User: The target is the HMA domain-containing protein from Candidatus Dojkabacteria bacterium, and the binder is a nanobody.
Target sequence: MEKTIKVNGMHCNACVMLIRIELEENGFEKNIDSINLLEDNKGQVKVINIKDEDETKIISLINNLDNYEVI
Starting nanobody sequence: QVQLQESGGGLVQAGGSLRLSCAVSGIPAGNYVGYWYRQAPGKQRELVAIILRDGDTGYADSAKGRFTISRDNTKNTVYLQMDNLKPEDTAVYYCNARSGRVHYWGQGTQVTVSS

The two are predicted to dock like this:
């Protein structure tokens, strides 16, 4: 299963690095397809080869970081 | 036992500089991602800078061009050089080291920038 997760609060390279590390250290390193900045303080996290329960966990990991919100 | 000890905070006039240090013990140099966060009164804690295990760095927009994160592996210490300081930089600055799934926090150091 593939998913594109939209995230509010992403402005800069540090945001990309922070989210990437959070996912990697929680066992999702091979599931990260890309993490990119978008306009208007937004970004997207594209994940591959995940199950439905993994999507929920990934969203929770991002929402638990300071100043980021999955849309 | 992992410990993070911040130092280098204080009172400085706008336009001035400070260098924060975070001495890390209990984790080998190069085995953690280093972070600086700050929290101003009445505000949410925010990321300032990040340094990866390989030395790559990232900065929040508020810090870019004025602050530099670095690490000295021989001293196992993470630094934040802060230049051209502004009153809005006034906050408690926290270092954080991440090893695996665990984040370790320092107790913070106060930086106060007067006009």
């Amino acid at each position: 299963m593939e998913k594109t997760i939209k995230v509010n609060g992403m402005h800069c390279n540090a945001c990309v690095m922070l989210i990437r590390i959070e996912l990697e250290e929680n066992g999702f390193e091979k599931n990260i397809d890309s993490i990119n900045l978008l306009e208007d303080n937004k970004g997207q996290v594209k994940v591959i080869n995940i199950k439905d329960e993994d999507e929920t966990k990934i969203i929770s990991l991002i929402n638990n970081l300071d100043n980021y919100e999955v849309i | 036992q992992v410990q993070l000890q911040e130092s280098g905070g204080g009172l400085v006039q706008a336009g001035g500089s400070l260098r924060l240090s975070c001495a890390v013990s209990g984790i080998p140099a190069g085995n953690y991602v280093g972070y600086w966060y700050r929290q101003a009164p009445g505000k949410q804690r925010e990321l300032v800078a990040i340094i990866l295990r390989d030395g790559d760095t990232g900065y929040a927009d508020s810090a870019k061009g004025r602050f530099t994160i670095s690490r000295d592996n021989t001293k196992n210490t993470v630094y934040l050089q802060m230049d051209n300081l502004k009153p809005e930089d006034t906050a408690v600055y926290y270092c954080n080291a991440r090893s695996g799934r665990v984040h370790y926090w320092g107790q913070g150091t106060q930086v106060t920038v007067s006009s």
All structures and binding effects discussed here are inferred by computation; none has been observed in an experiment. First, take the mutant that combines I50R, R53Y and G100K. How does it compare with the starting design, which is the best design so far?

Reply: Its predicted affinity is much lower, so the starting design stays in place. Counting straight along the chain, residues 50 and 53 lie in the nanobody's CDR2 and residue 100 in CDR3. Before the change, the binder's Ile50 sits against Ala14, Met17 and Leu18 on a target helix, Arg53 forms a salt bridge with the target's Glu25, and Gly100 only grazes Glu25. The mutant has no reliable modelled pose, so its new contacts can't be read. A plausible reason is that I50R puts a charge among greasy target residues while R53Y gives up a charge pair, but the three mutations can't be separated.

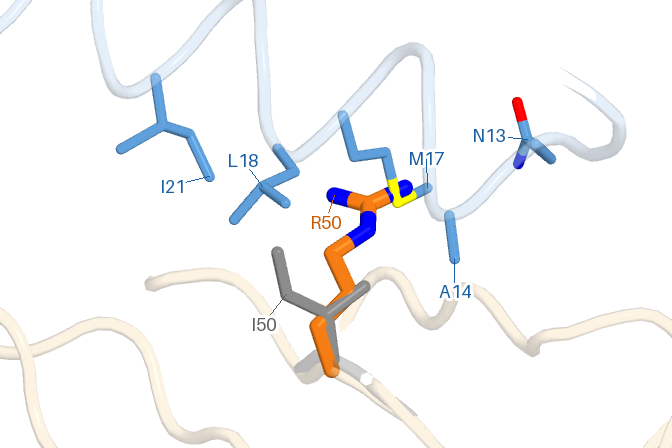
Close-up of I50R laid onto the earlier design's pose, with the old side chain in gray, the new one in orange and the target's Asn13, Ala14, Met17, Leu18 and Ile21 in blue. These views use one predicted model apiece and draw its polar contacts as dashes; the text goes by what most predictions agree on, which may be fewer bonds.

User: Next is V33I alone, in CDR1. What does one extra carbon do?

Reply: The mutation is predicted to be neutral, and the best design so far remains the starting one. The binder's Val33 rests on the target's Ile21, and Ile33 does the same. The backbone of the binder's Tyr59 also picks up a hydrogen bond to the target's Asn13, with no visible benefit in the prediction. The likely reason for so small an effect is that one greasy side chain replaces another of similar size.

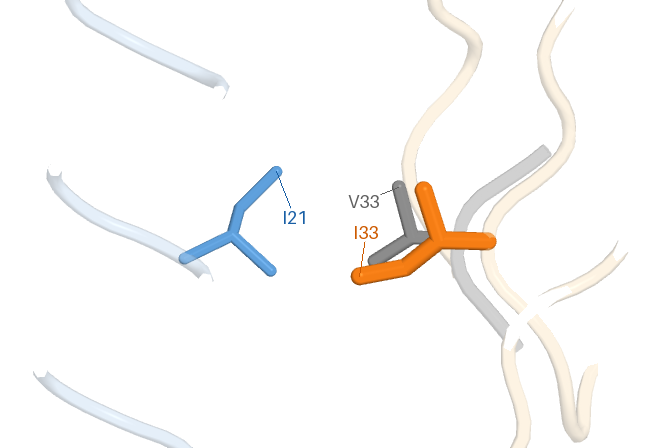
Close-up of V33I beside the target's Ile21.

User: What about Y59M, at the end of CDR2?

Reply: Predicted affinity is essentially unchanged, and the mutation is not carried forward. The binder's Tyr59 makes only slight contact with the target's Cys12 and Ala14, and Met59 touches the same two residues just as lightly. With so little contact at stake, the identity of this side chain probably matters little.

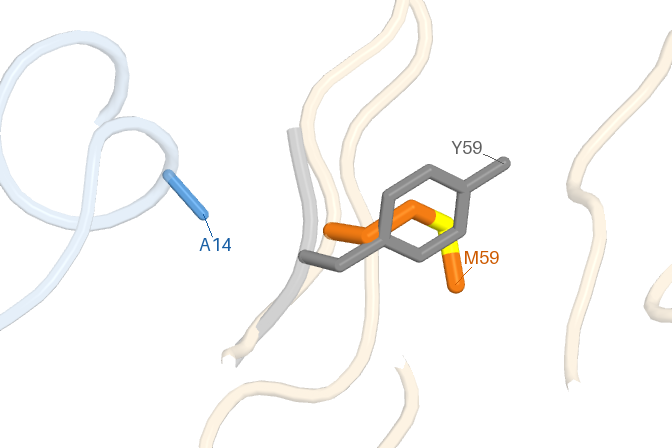
Close-up of Y59M near the target's Ala14.

User: Now a triple mutant: Y35N in CDR1, G58A in CDR2 and G100D in CDR3. Does it help?

Reply: No, its predicted affinity is lower, and the best design so far is kept. In that design, the binder's Tyr35 lies against the target's Leu18, Gly58 makes slight contact with Ala14 and Met17, and Gly100 comes near Glu25. The mutant's pose is too uncertain to show what replaces these contacts. One possible factor is G100D, which brings a negative charge towards the negative Glu25. The small polar Asn35 may also suit Leu18 poorly, and nothing here tells the mutations apart.

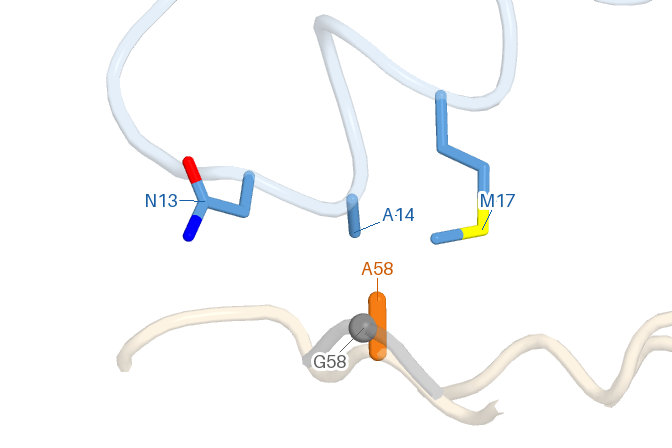
Close-up of G58A near the target's Asn13, Ala14 and Met17.

User: G58R tests position 58 by itself. What happens there?

Reply: This single mutation is predicted to be deleterious, so glycine stays. Gly58 of the binder has no side chain and just touches the target's Ala14 and Met17. Arginine is long and charged, and probably finds neither the room nor a suitable partner beside those two nonpolar residues. The mutant's own pose is not modelled with confidence, so that remains an inference.

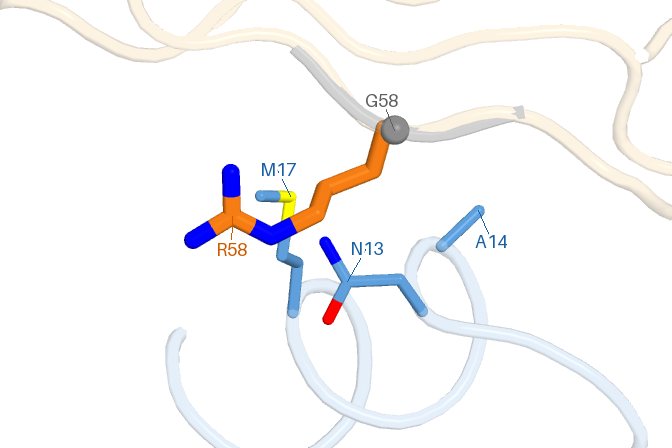
Close-up of G58R laid onto the earlier design's pose, near the target's Asn13, Ala14 and Met17.

User: Back to position 50, this time with I50L. Does the shape of the greasy side chain matter?

Reply: Not noticeably: the mutation is predicted to be neutral, and Ile50 is retained. Ile50 of the binder covers the target's Ala14, Met17 and Leu18. Leu50 keeps Met17 and Leu18, gives up Ala14 and reaches Ile21 instead. One nonpolar contact is traded for another, which may be why the prediction hardly moves.

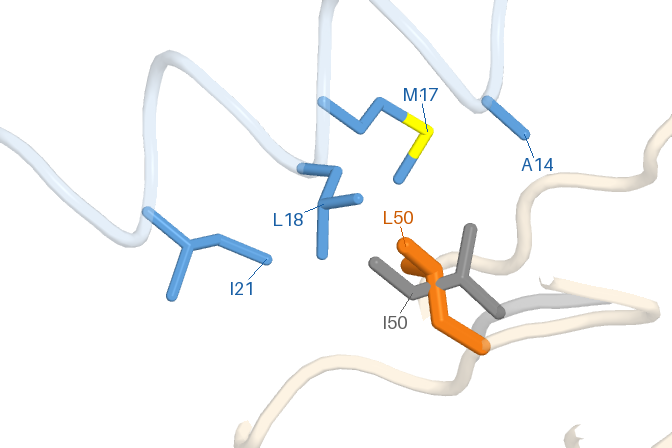
Close-up of I50L among the target's Ala14, Met17, Leu18 and Ile21.

User: Consider I50V together with two CDR3 mutations, G100F and R101I. Where does that mutant land?

Reply: Its predicted affinity is lower, and the best design so far does not change. Ile50 starts out against the target's Ala14, Met17 and Leu18, while the binder's Gly100 and Arg101 touch Glu25 lightly, Arg101 also reaching Asn26. No trustworthy pose shows where the new side chains go. R101I removes a positive charge close to the negative Glu25, which may contribute, but the shorter Val50 and the bulky Phe100 are equally open to suspicion.

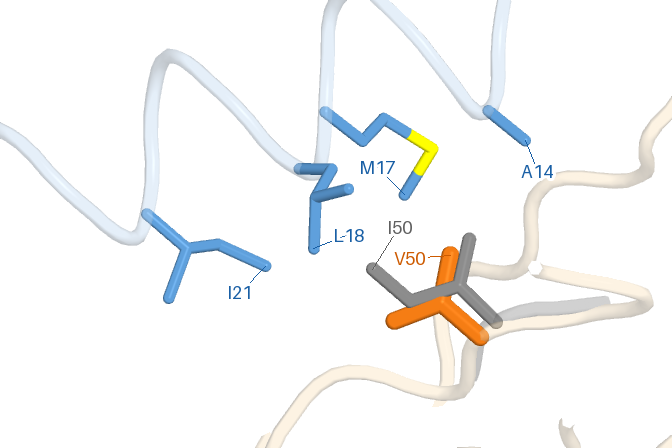
Close-up of I50V among the target's Ala14, Met17, Leu18 and Ile21.

User: Another triple: R53G, G58W and G100P. What is the prediction?

Reply: Predicted affinity is far lower, and none of the three mutations is kept. R53G deletes the side chain that forms the salt bridge with the target's Glu25. G58W puts a large ring system where glycine only brushes Ala14 and Met17, and G100P alters a CDR3 residue close to Glu25. Losing the charge pair is a reasonable partial explanation. Still, the mutant has no dependable pose, and the harm can't be divided among the mutations.

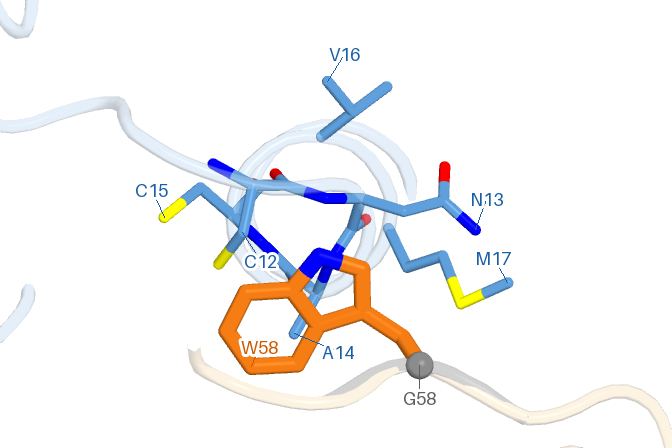
Close-up of G58W laid onto the earlier design's pose, near the target's Cys12, Asn13, Ala14, Cys15, Val16 and Met17.

User: Y59V returns to position 59 with a smaller side chain. Any effect?

Reply: None to speak of; the mutation is predicted to be neutral, and Tyr59 stays. Val59 keeps the same faint contact with the target's Cys12 and Ala14 that tyrosine has. As with methionine here, the side chain probably contributes too little for its size or aromaticity to count.

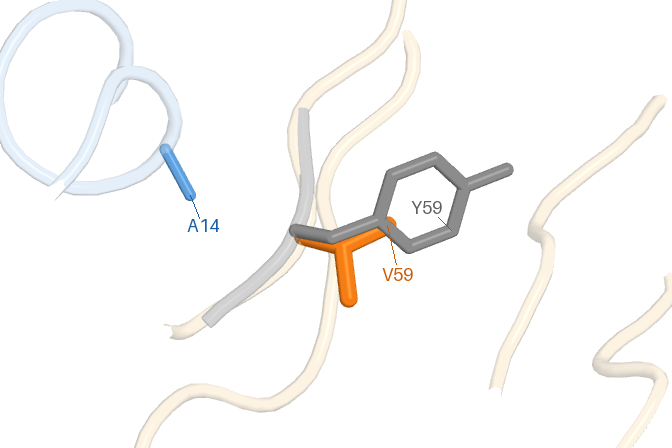
Close-up of Y59V near the target's Ala14.

User: And Y35H alone, in CDR1?

Reply: This one is predicted to be beneficial, and His35 is carried into the best design so far. The contacts don't readily explain why. Tyr35 of the binder lies firmly against the target's Leu18, whereas His35 only skims it. Elsewhere, Arg101 now rests on the target's Glu25, and the backbone of Tyr59 hydrogen-bonds to Asn13. That second contact also appears with V33I, which is predicted to be neutral, so it is unlikely to be the whole answer.

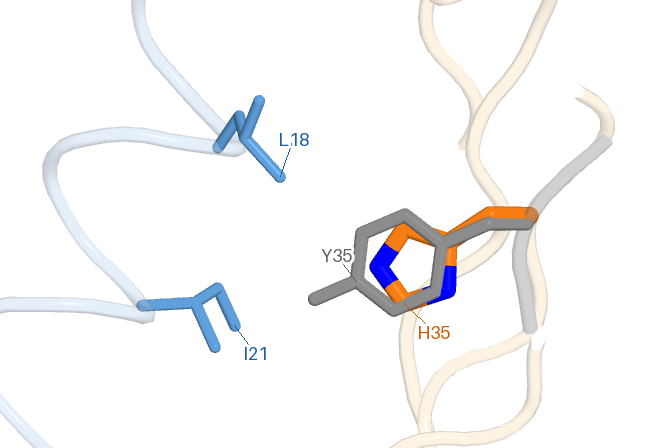
Close-up of Y35H near the target's Leu18 and Ile21.

User: With His35 in place, what does T57L do in CDR2?

Reply: Predicted affinity stays about the same, so Thr57 is kept. The binder's Thr57 has only marginal contact with the target's Asn13 and Met17, and Leu57 has no more. A greasier side chain probably gains little where it isn't pressed against the target.

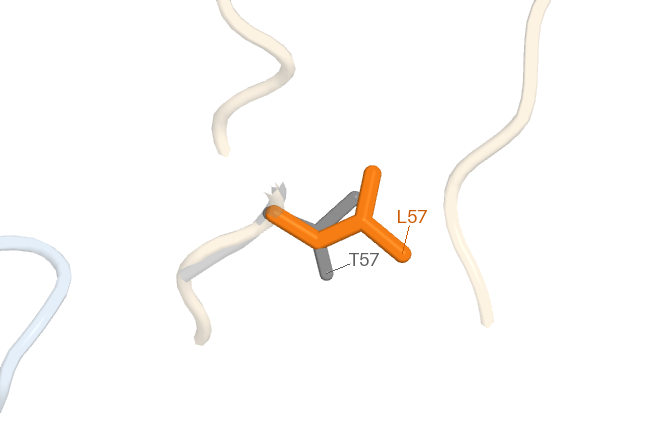
Close-up of T57L on the binder, where no target residue is close enough to be drawn.

User: Now R98F in CDR3, still on the His35 design. It swaps a charge for an aromatic ring.

Reply: Predicted affinity is higher, and Phe98 joins His35 in the best design so far. The binder's Arg98 sits on the target's Ile21, Glu22 and Glu25 and forms a salt bridge with Glu22. Phe98 loses that bridge but covers the same three residues. Around it, the side chain of Arg101 now hydrogen-bonds to the backbone of Glu25, and His103 hydrogen-bonds to Glu22. Arg101's packing against Glu25 and the Tyr59 backbone bond to Asn13 disappear. The ring may suit nonpolar Ile21 better, while His103 still gives Glu22 a polar partner.

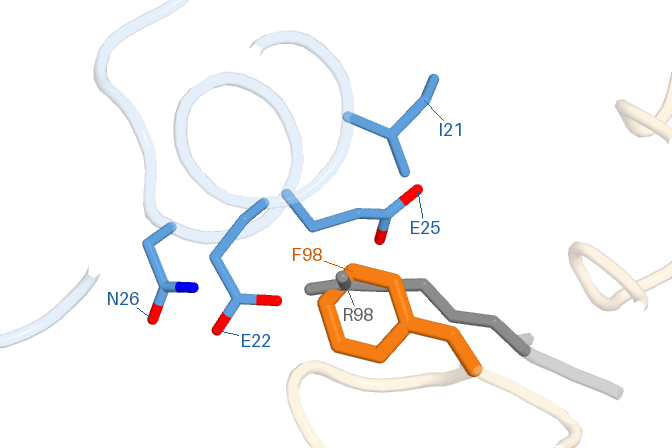
Close-up of R98F near the target's Ile21, Glu22, Glu25 and Asn26.

User: Then R101K, which keeps the positive charge. Is the arginine needed?

Reply: Apparently not; the mutation is predicted to be neutral, and Arg101 simply stays. The binder's Arg101 hydrogen-bonds to the backbone of the target's Glu25, lies against Asn26 and sits near Lys57, which has the same charge. Lys101 keeps the Asn26 contact but not the hydrogen bond. The retained positive charge near Glu25 may be enough to hold the prediction level.

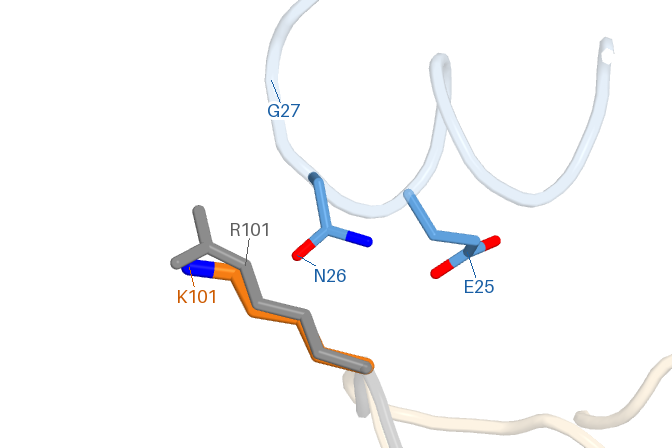
Close-up of R101K near the target's Glu25, Asn26 and Gly27.

User: The next mutant combines V33I, H35Y and L52T, so position 35 goes back to tyrosine. How does it do?

Reply: Predicted affinity is much higher, and all three mutations enter the best design so far, alongside Phe98. Ile33 of the binder now touches the target's Glu25 as well as Ile21, and Tyr35 again lies against Leu18. Thr52 makes only light contact with Met17 and Ile21, where Leu52 sat firmly, and Ile50 lets go of Ala14. Fuller CDR1 contact may help, but the credit can't be assigned: V33I alone is predicted to be neutral on the starting design, and L52T is never seen alone.

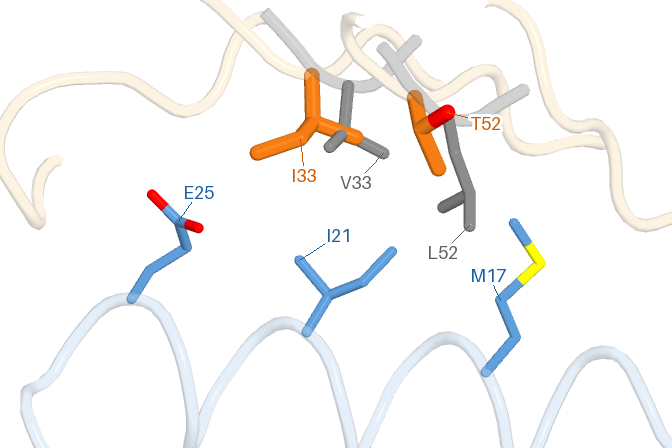
Close-up of V33I and L52T near the target's Met17, Ile21 and Glu25.

User: Does R101K behave differently on this new design?

Reply: No, it is again predicted to be neutral, and Arg101 remains. The contacts change as before: Lys101 rests on the target's Asn26 but lacks arginine's hydrogen bond to the backbone of Glu25. Seeing this on two backgrounds strengthens the inference that a positive side chain suffices here.

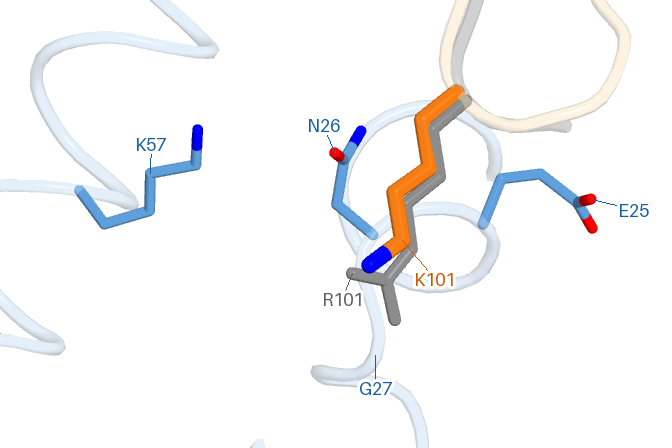
Close-up of R101K on the new design, near the target's Glu25, Asn26, Gly27 and Lys57.

User: Last, R53G, F98L and R101L together. What is predicted?

Reply: Predicted affinity is far lower, and the best design so far stands. Gly53 has no lasting contact with the target, so the salt bridge to Glu25 is gone. Leu98 touches only Glu25, where Phe98 also covers Ile21 and Glu22. Leu101 lies on Glu25 and Asn26 without arginine's hydrogen bond. Giving up two positive charges beside an acidic patch probably hurts, though the share of each mutation is unknown.

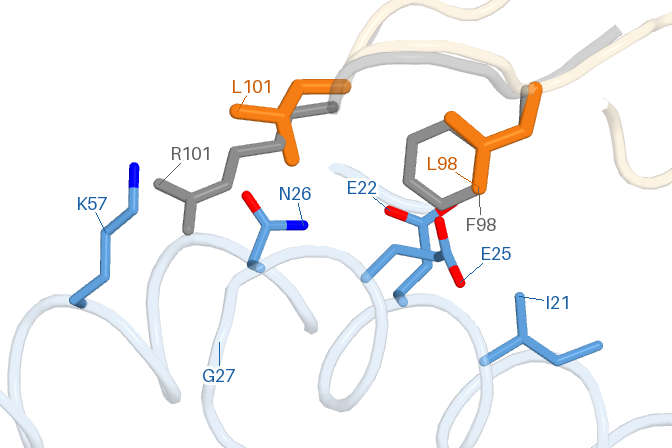
Close-up of F98L and R101L near the target's Ile21, Glu22, Glu25, Asn26, Gly27 and Lys57.

User: So which design is best overall, and what does this target want from a binder?

Reply: The best is the mutant that brought in Ile33, Tyr35 and Thr52 on top of Phe98. It differs from the start by V33I, L52T and R98F, and its predicted affinity is far higher.
Final nanobody sequence: QVQLQESGGGLVQAGGSLRLSCAVSGIPAGNYIGYWYRQAPGKQRELVAIITRDGDTGYADSAKGRFTISRDNTKNTVYLQMDNLKPEDTAVYYCNAFSGRVHYWGQGTQVTVSS

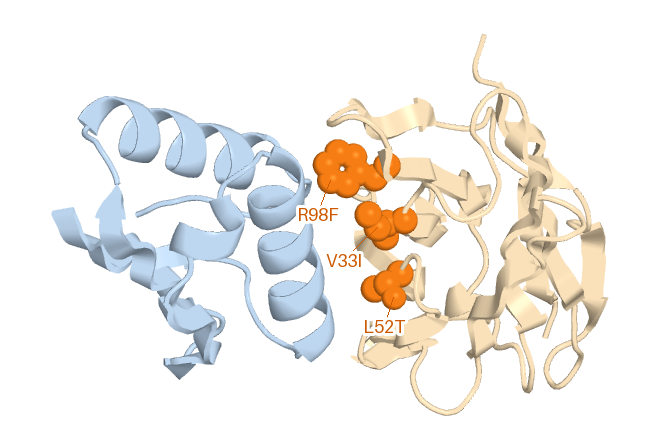
The whole final complex, with the target in pale blue, the binder in pale orange and the side chains that differ from the start as orange spheres.

The predictions favor a greasy centre with charged and polar contacts around it. At the centre, binder positions 33, 47 and 50 want nonpolar side chains against the target's Ala14, Met17, Leu18 and Ile21. Isoleucine and leucine look interchangeable at 50; arginine and valine appear there only in losing combinations. Position 98 favors phenylalanine over arginine, while leucine is seen only in a losing trio.

At the edge, Arg53 pairs with the target's Glu25, and all three mutants that lose it are predicted to be far worse, though always with other changes. Position 101 accepts arginine or lysine. Arg45, never varied, pairs with Asp66, and His103 hydrogen-bonds to Glu22.

Position 35 stays unsettled: histidine is predicted to help on the starting design, yet tyrosine belongs to the best one. Thr52 is likewise unproven alone. Positions 57 and 59 tolerate change with little predicted gain. What to avoid is arginine at Gly58 and, more tentatively, any replacement of Gly100, since each one tried sits in a losing combination.